# An antibody Fv at the surface of a DUF1540 protein

The starting design was an antibody Fv that sat with loops from both chains against a DUF1540 domain-containing protein from Lachnospiraceae. All structures and changes in binding were computed by a model that assessed predicted interfaces; none was measured.

Target: MTALDCNVSTCGFNDERCCCRSEIDVKGTKADHTDDTCCGSFKKESSEFQNSTRTPNTNLSVGCEAVNCAFNDGNKCSADHIDIAGSSANDAGQTICSSFTCK

Starting design: VH: EVQLVESGGGLVQPGRSLTLSCGASGFTFSLHYMHWVRQAPGKGLEWVSGIAPNGLPMGYADSVKGRFIISRDNAKNSLYLHMRSLTAEDTALYYCAKGPPVGASSGYTFEYWGQGTLVTVSS VL: QSVLTQPPSVSAAPGQKVAISCSGSTSNIGRSYVSWYQQFPGTAPKLLLYDNNKRASGIPDRFSGSKSGTSATLGITGLQTGDEAVYFCSTQDRKLNAALFGGGTKLTVL

This is the structural model for those sequences.
């Protein structure tokens, strides 16, 4: 389990910088920099979120396809804490894992 | 040994600008969150701003939003605070603080502090 | 804007113990780690505790921390005259997107 801070307020799973998902996946198989990563689990806020239970989590499971990240251990994040950024994101590609550290 | 050396403080008139610098050594600067925290004479601590290793600002205190800009130069192991439109309420000792390395803890821990540089805003 | 609430002062005799409280809300202490700082007059603050209850390097085990709900506590046992200082709590506020400090608690050992 990894602690998460997410500033992507446009994501339907975001609640006061917590994520309402129990797990997320970080994309960026060929990433060399934070800008080459993204939260693949991003979903833009919409009306369909109005009818679901949303429990914000401070900790969750983080899958990671960014194999060049120092915290990537078998496609899972081994960091104790990560930050997801992209406060104005309209799609997943406009988000980043700010904690990405190249090997 | 970790060292943080602030500079650039001084006496300035209201409405003027000032840039503070912090030179860092003794750790891998490019992997750490960095912060500015200030303390008005005889008062408590106020977080001003912080910056992630990748140069993305974490945020600003409401009292300085729109006037202050935090930045870093990882090649020079240097942290900066660019202050515009200074007022008397900005008078304080400004500390450079080292945060944790990325991935280890919340970025809002102030692991090591410099001795501060004094900014006095007075007419 | 918002501050964490600490008592302005506490006192106790050498050898006694004290607890310093820090009260916040769900958006800060309730969802974020707490750290504690010691400041002697004329010096920079020094990290005592981080991640609610972990001691910084070189901090003796008579300093301890805990967190419950939206409140945190710094405990100091075996008080020494050298512990006389101001103590600050700090945490991230996720709603304000900022770090907050408490107002500080002046510890007097007498």
């Amino acid at each position: 389990m990894t602690a998460l801070d997410c500033n992507v307020s446009t994501c339907g799973f975001n609640d006061e910088r917590c994520c309402c998902r129990s797990e997320i996946d970080v994309k960026g198989t060929k990433a060399d920099h934070t800008d080459d990563t993204c939260c693949g689990s991003f979903k833009k806020e919409s009306s369909e979120f109005q009818n679901s239970t949303r429990t914000p989590n401070t900790n969750l499971s983080v899958g990671c396809e960014a194999v060049n990240c120092a915290f990537n251990d078998g496609n899972k994040c081994s960091a104790d804490h990560i930050d997801i950024a992209g406060s104005s994101a309209n799609d997943a590609g406009q988000t980043i894992c700010s904690s990405f550290t190249c090997k | 040994e970790v060292q943080l050396v602030e500079s650039g403080g001084g006496l300035v008139q209201p409405g003027r600008s000032l840039t503070l610098s912090c030179g860092a050594s003794g750790f891998t600067f490019s992997l750490h969150y960095m912060h500015w925290v200030r303390q008005a004479p005889g008062k408590g601590l106020e977080w001003v701003s912080g910056i992630a290793p990748n140069g993305l600002p974490m945020g600003y205190a409401d009292s300085v939003k729109g006037r202050f800009i935090i930045s870093r130069d990882n090649a020079k192991n240097s942290l900066y605070l660019h202050m515009r439109s200074l007022t008397a309420e900005d008078t304080a000792l400004y500390y450079c603080a080292k945060g944790p390395p990325v991935g280890a803890s919340s970025g809002y821990t102030f692991e090591y502090w410099g001795q501060g540089t004094l900014v006095t805003v007075s007419s | 804007q918002s501050v964490l609430t600490q008592p302005p002062s506490v006192s106790a005799a050498p050898g006694q113990k004290v607890a310093i409280s820090c009260s916040g809300s769900t958006s800060n202490i309730g969802r974020s780690y707490v750290s504690w700082y010691q400041q002697f007059p004329g010096t920079a603050p020094k990290l005592l505790l981080y991640d609610n209850n972990k001691r910084a390097s070189g901090i003796p085990d008579r300093f301890s921390g805990s967190k419950s709900g939206t409140s945190a506590t710094l405990g100091i046992t075996g008080l020494q005259t050298g512990d006389e200082a101001v103590y600050f709590c700090s945490t991230q506020d996720r709603k304000l997107n900022a770090a907050l400090f408490g107002g500080g608690t002046k510890l007097t050992v007498l």

H: and L: mark the binder's heavy and light chains, and target residues carry no prefix. Numbering is sequential along each chain.

On the heavy chain, H:Tyr33 hydrogen-bonded to Asp83, H:Val102 rested against Ser99, and H:Gly103 made main-chain hydrogen bonds with Asp80 and His81. On the light chain, L:Arg31 formed a salt bridge with Glu16, while CDR-L3 met Leu4, Asp5 and the loop from Glu16 to Cys18. Each mutant was made from, and compared with, the best design so far, called the reference.

## CDR-H3 and CDR-L3

H:Ser105 to Ala removed a hydroxyl from a residue that only grazed His81. By the model, the mutant was far less likely to bind, and it was dropped. No reliable pose emerged. The serine may have helped shape the loop, since its faint target contact hardly explained the loss.

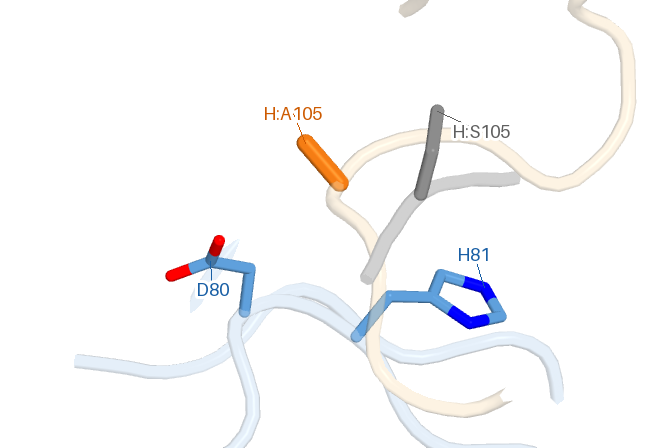
H:Ser105 to Ala near Asp80 and His81, with the old side chain gray, the new one orange and target residues blue. Each close-up shows one of several predicted models, with close polar atoms joined by dashes; the discussion ignores those that don't recur across predictions.

H:Ala104 to Gly, H:Ser106 to His, L:Arg94 to His and L:Lys95 to Arg were made together. The heavy-chain residues had brushed Asp80 and His81, respectively. L:Arg94 had hydrogen-bonded to the backbone of Leu4 and Arg17 and leaned on Cys18, and L:Lys95 had lain against Glu16. The model rated binding far less likely, leaving the reference unchanged. The complex could not be placed with confidence, nor any single mutation blamed.

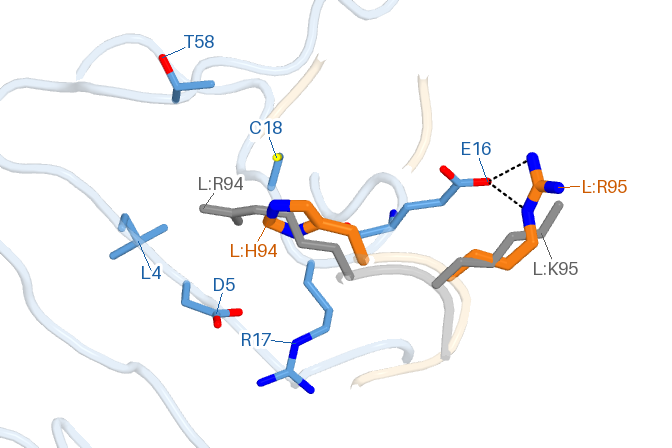
L:Arg94 to His and L:Lys95 to Arg, with Leu4, Asp5, Glu16, Arg17 and Cys18.

## The heavy-chain loops

H:Asn54 to Tyr enlarged a CDR-H2 residue in faint contact with Ile96 and Ser98. The predicted likelihood of binding hardly moved, and asparagine stayed. The tyrosine packed against Thr34, apparently without net benefit.

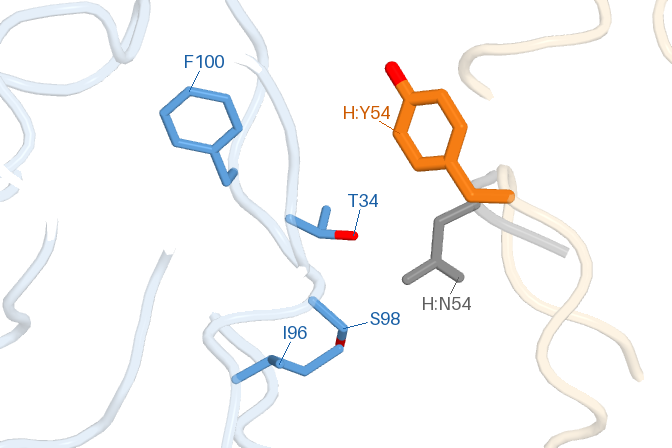
H:Asn54 to Tyr among Thr34, Ile96, Ser98 and Phe100.

H:Tyr108 to Arg replaced a CDR-H3 residue that just reached Asp5. This mutant was more likely to bind, by the model, and became the reference. Direct contact remained marginal, so the gain may have reflected longer-range attraction between arginine and the acidic Asp5.

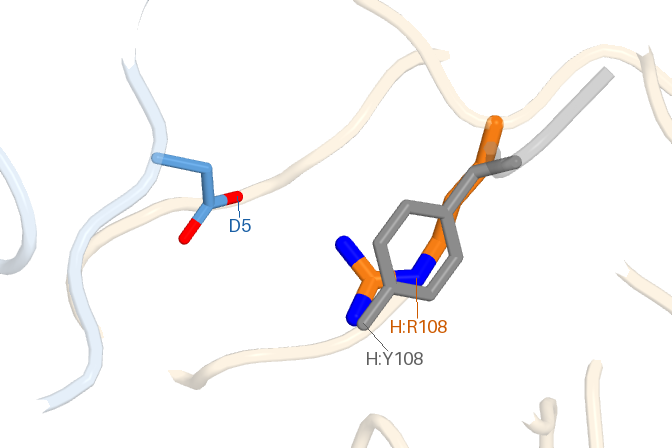
H:Tyr108 to Arg beside Asp5.

H:Asn54 to Leu exchanged an amide, now skimming Thr34, Ile96 and Ser98, for a hydrophobic group of similar size. Modelled binding became less likely, and the mutation was discarded. Leucine only grazed Thr34, Ser98 and Phe100, perhaps giving up polarity without gaining useful packing.

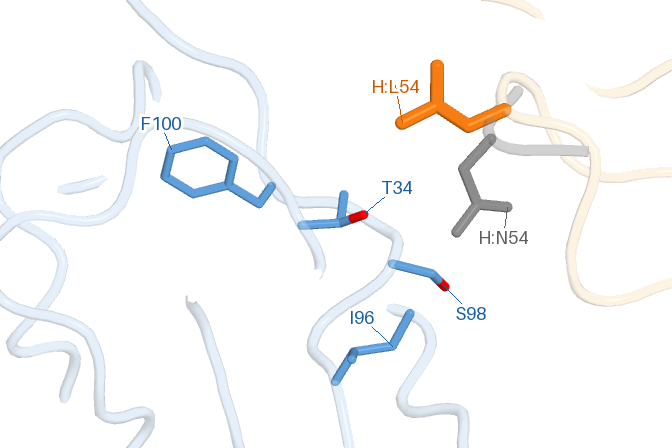
H:Asn54 to Leu with Thr34, Ile96, Ser98 and Phe100.

H:Ala104 to Gly, this time alone, removed the methyl group from a residue lightly touching Asp80. The model judged the mutant far less likely to bind, so alanine remained. No dependable pose was found. Glycine widens the range of backbone conformations and may have loosened the loop beside the hydrogen bonds of H:Gly103.

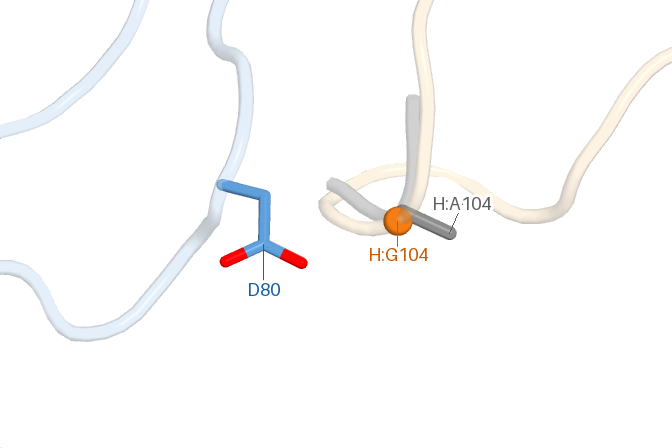
H:Ala104 to Gly next to Asp80.

H:Gly103 to Phe added a ring where the binder's backbone paired with that of Asp80 and His81. Binding was predicted to be far less likely, and the reference stood. The mutant lacked a credible pose, plausibly because such close backbone pairing left no room for a bulky side chain.

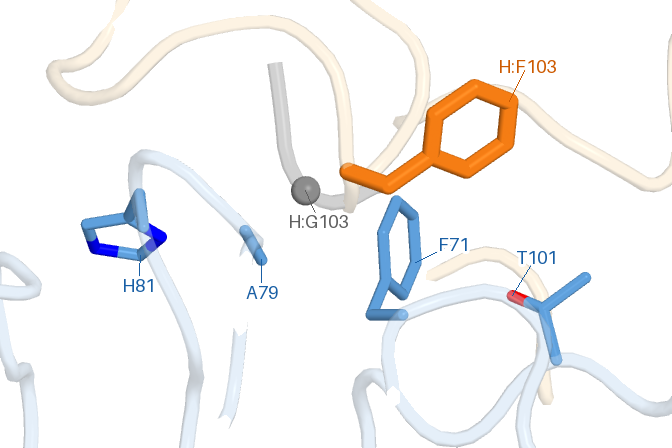
H:Gly103 to Phe laid onto the reference pose, with Phe71, Ala79, His81 and Thr101.

H:Leu31 to Glu put a charge on a CDR-H1 residue with no lasting target contact. The mutant came out far less likely to bind in the model and was set aside. Its placement was uncertain, and the contacts offered no explanation.

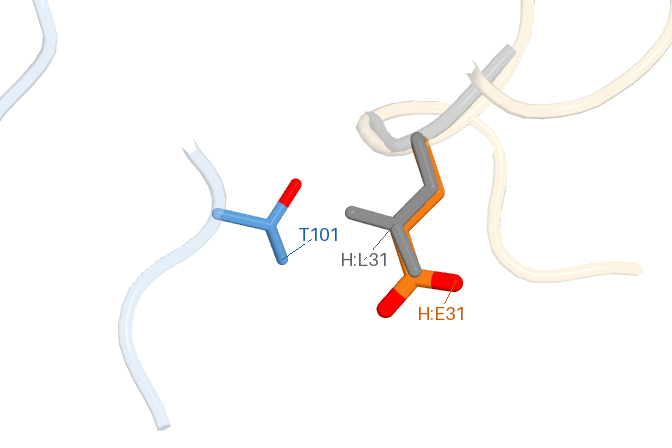
H:Leu31 to Glu superimposed on the reference pose, with Thr101.

H:Ala52 to Gln lengthened a CDR-H2 residue that had no consistent contact with the target. The model found this mutant more likely to bind, and it was carried forward. Glutamine packed against Asp83 and hydrogen-bonded to Ser98, suggesting that it spanned a gap alanine could not.

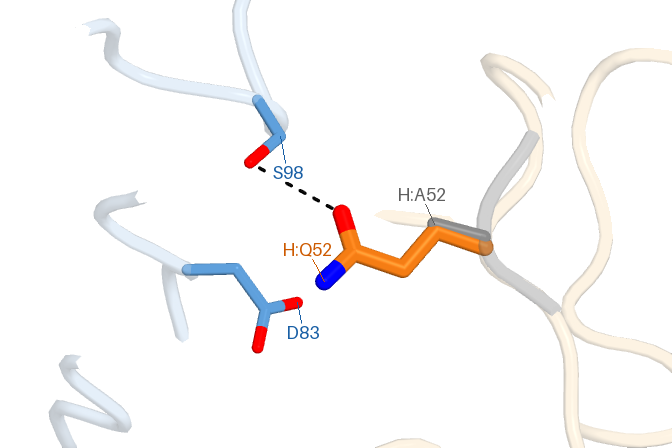
H:Ala52 to Gln with Asp83 and Ser98.

With H:Gln52 in place, H:Asn54 to Ile altered the residue still loosely touching Thr34, Ile96 and Ser98. Predicted binding became more likely, making this the new reference. Isoleucine settled against Thr34 and Ser98. Its branching close to the backbone may have fitted better than the shape of leucine or tyrosine, although those were tested without H:Gln52.

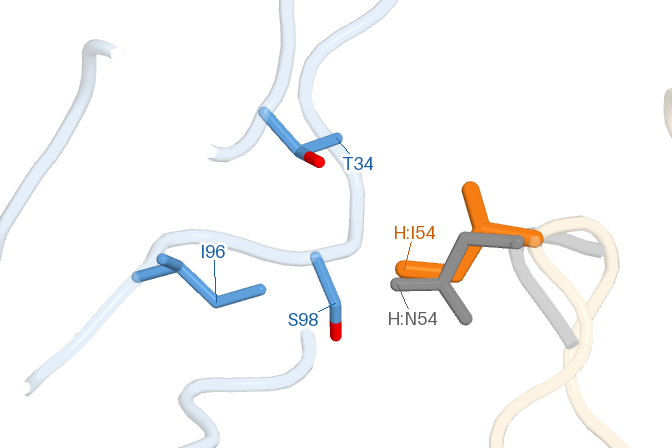
H:Asn54 to Ile near Thr34, Ile96 and Ser98.

## The light chain and the Glu16 to Cys18 loop

L:Arg94 to His shortened a residue that hydrogen-bonded to the backbone of Leu4 and Arg17 and lay against Glu16 and Cys18. By the model, the mutant was less likely to bind, and arginine was retained. Only the Cys18 packing survived, probably because histidine could not reach the backbone partners.

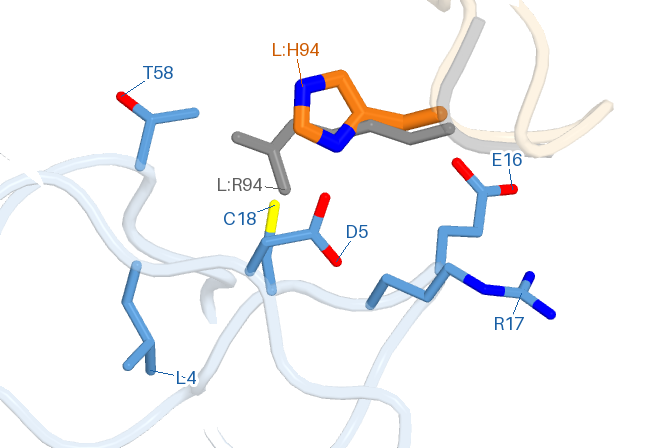
L:Arg94 to His with Leu4, Asp5, Glu16, Arg17 and Cys18.

L:Asn97 to Arg changed a residue that both hydrogen-bonded to and packed against Arg17. The model made binding far less likely, and the mutant was rejected. Packing persisted, but the hydrogen bond gave way to closely spaced positive charges. Their repulsion probably contributed to a loss that a new salt bridge between H:Arg108 and Asp5 did not offset.

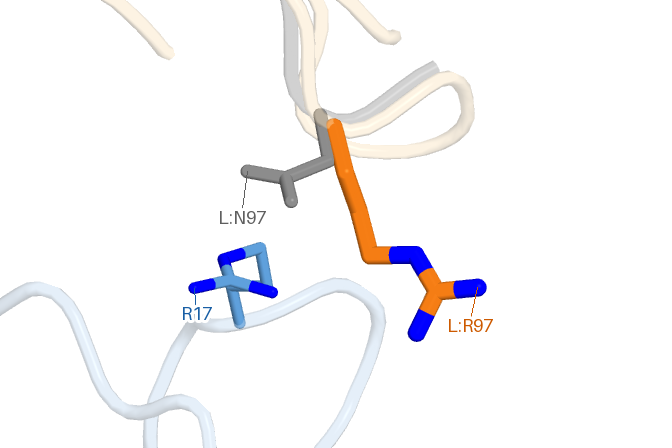
L:Asn97 to Arg beside Arg17.

L:Arg31 to Lys swapped the basic residue that paired with Glu16 and rested on Thr58. The mutant was about as likely to bind, by the model, and was not adopted. Lysine kept both the salt bridge and the packing, so either side chain seemed adequate.

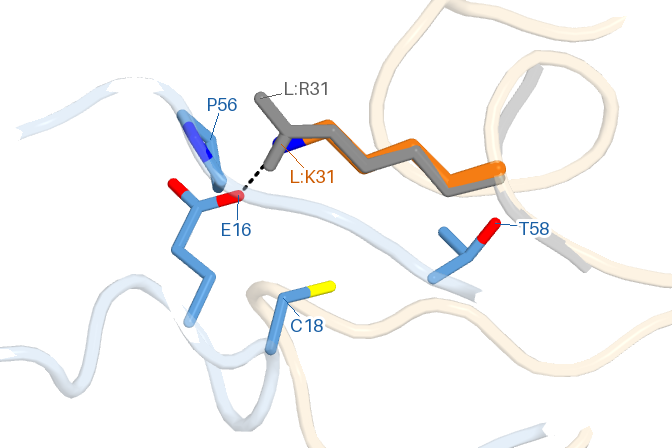
L:Arg31 to Lys with Glu16, Cys18, Pro56 and Thr58.

L:Lys95 to Pro replaced a residue lying against Glu16. Binding was computed to be less likely, so lysine stayed. Proline still packed there, leaving the loss unexplained by contacts; removing a positive charge near Glu16 or constraining the loop may have mattered.

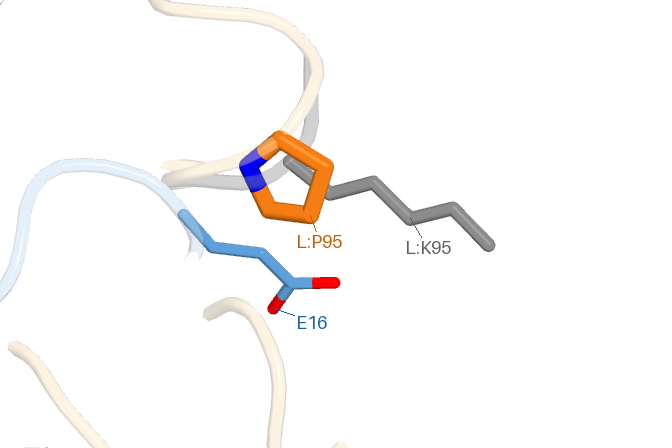
L:Lys95 to Pro next to Glu16.

## CDR-H3 and the wider interface

H:Ala104 to Arg introduced a long, basic side chain where alanine had brushed Asp80. The model saw essentially no change in the likelihood of binding, and the reference was kept. Arginine only skimmed Asp80 and His81, while H:Arg108 gained a salt bridge with Asp5. The position appeared to tolerate this extra length better than the absence of a side chain.

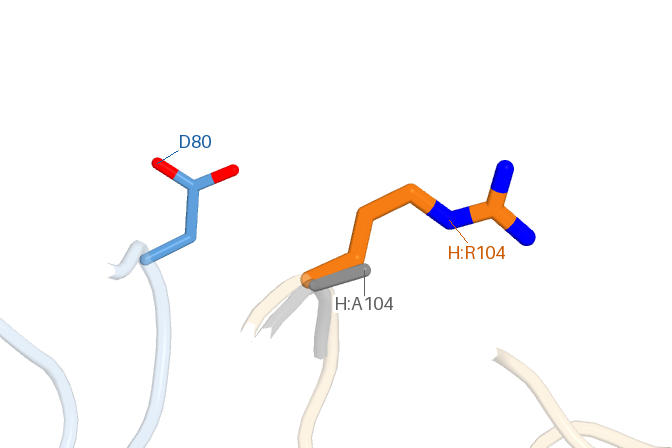
H:Ala104 to Arg near Asp80.

H:Ala104 to Arg was then combined with H:Gly107 to Thr, L:Arg31 to Lys and L:Lys95 to Arg. Beforehand, H:Ala104 had grazed Asp80, H:Gly107 had lacked a stable contact, L:Arg31 had engaged Glu16 and Thr58, and L:Lys95 had rested on Glu16. The combination was more likely to bind, by the model, and became the reference.

H:Thr107 now packed against His81, and L:Arg94 gained a salt bridge with Asp5. H:Arg104 stayed peripheral, and L:Arg95 lay on Glu16. L:Lys31 kept Thr58 but lacked the Glu16 salt bridge, and H:Tyr33 lost its packing against Asp83. The new threonine contact may have helped, but it was not tested alone.

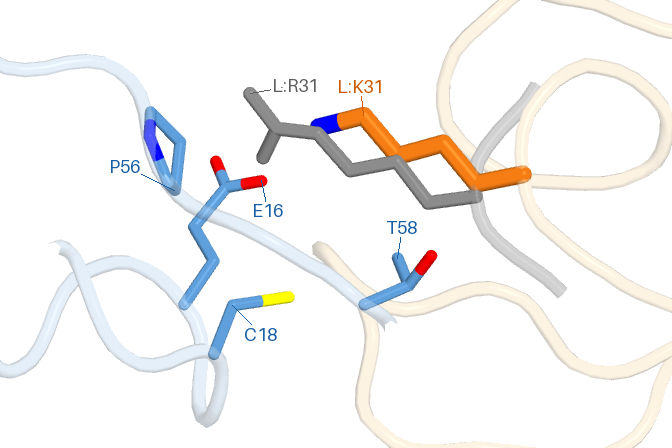
L:Arg31 to Lys in the combined mutant, with Glu16, Cys18, Pro56 and Thr58.

Another mutant joined H:Ile54 to Leu, H:Arg104 to Tyr, L:Arg94 to Met and L:Asn97 to Lys. H:Ile54 had packed against Thr34 and Ser98, and H:Arg104 had skimmed Asp80 and His81. L:Arg94 had engaged Leu4, Asp5 and Cys18, and L:Asn97 had bonded to Arg17. The model rated binding far less likely, and the reference held. No trustworthy pose resulted. Methionine's lack of hydrogen-bond donors and lysine's charge near Arg17 were plausible causes, though the effects could not be separated.

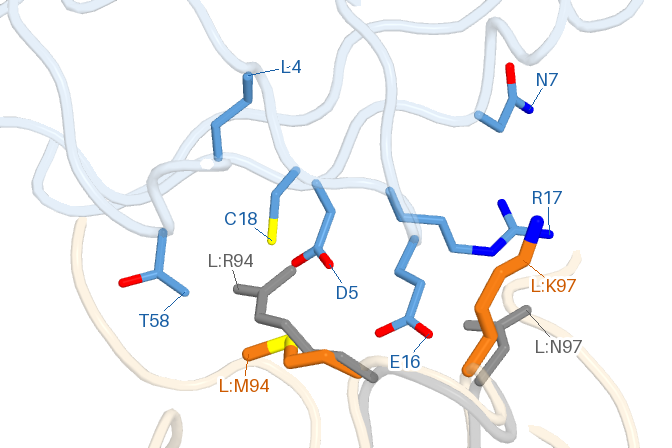
L:Arg94 to Met and L:Asn97 to Lys laid onto the reference pose, with Leu4, Asp5, Glu16, Arg17 and Cys18.

## The interface as a whole

The best design carried H:Ala52 to Gln, H:Asn54 to Ile, H:Ala104 to Arg, H:Gly107 to Thr, H:Tyr108 to Arg, L:Arg31 to Lys and L:Lys95 to Arg. By the model, it was far more likely to bind than the starting design, and its interface was predicted with confidence.

Final design: VH: EVQLVESGGGLVQPGRSLTLSCGASGFTFSLHYMHWVRQAPGKGLEWVSGIQPIGLPMGYADSVKGRFIISRDNAKNSLYLHMRSLTAEDTALYYCAKGPPVGRSSTRTFEYWGQGTLVTVSS VL: QSVLTQPPSVSAAPGQKVAISCSGSTSNIGKSYVSWYQQFPGTAPKLLLYDNNKRASGIPDRFSGSKSGTSATLGITGLQTGDEAVYFCSTQDRRLNAALFGGGTKLTVL

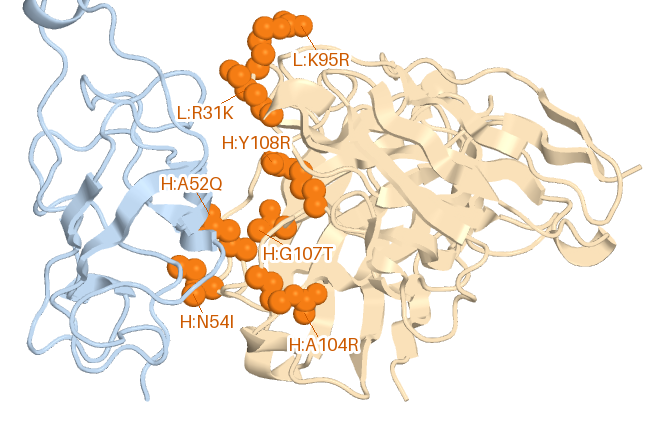
The final complex, with the target pale blue, the binder pale orange and side chains that differ from the start as orange spheres.

On the heavy chain, the predictions favored close backbone pairing of H:Gly103 with Asp80 and His81, flanked by H:Val102 on Phe71 and Ser99. They preferred a long polar residue at H:52 reaching Asp83 and Ser98, alongside the hydrogen bond from H:Tyr33, with isoleucine at H:54 and arginine at H:108 near Asp5. Threonine at H:107 was favored only as part of a combination.

On the light chain, they favored arginine at L:94 to reach Leu4 and Asp5, a neutral hydrogen-bonding partner for Arg17 at L:97, and basic residues at L:31 and L:95 near Glu16. They disfavored positive charge at L:97, histidine at L:94 and proline at L:95, as well as heavy-chain bulk at H:103, glycine at H:104, alanine at H:105, leucine at H:54 and glutamate at H:31. Residues with little or no target contact were thus not necessarily free to change.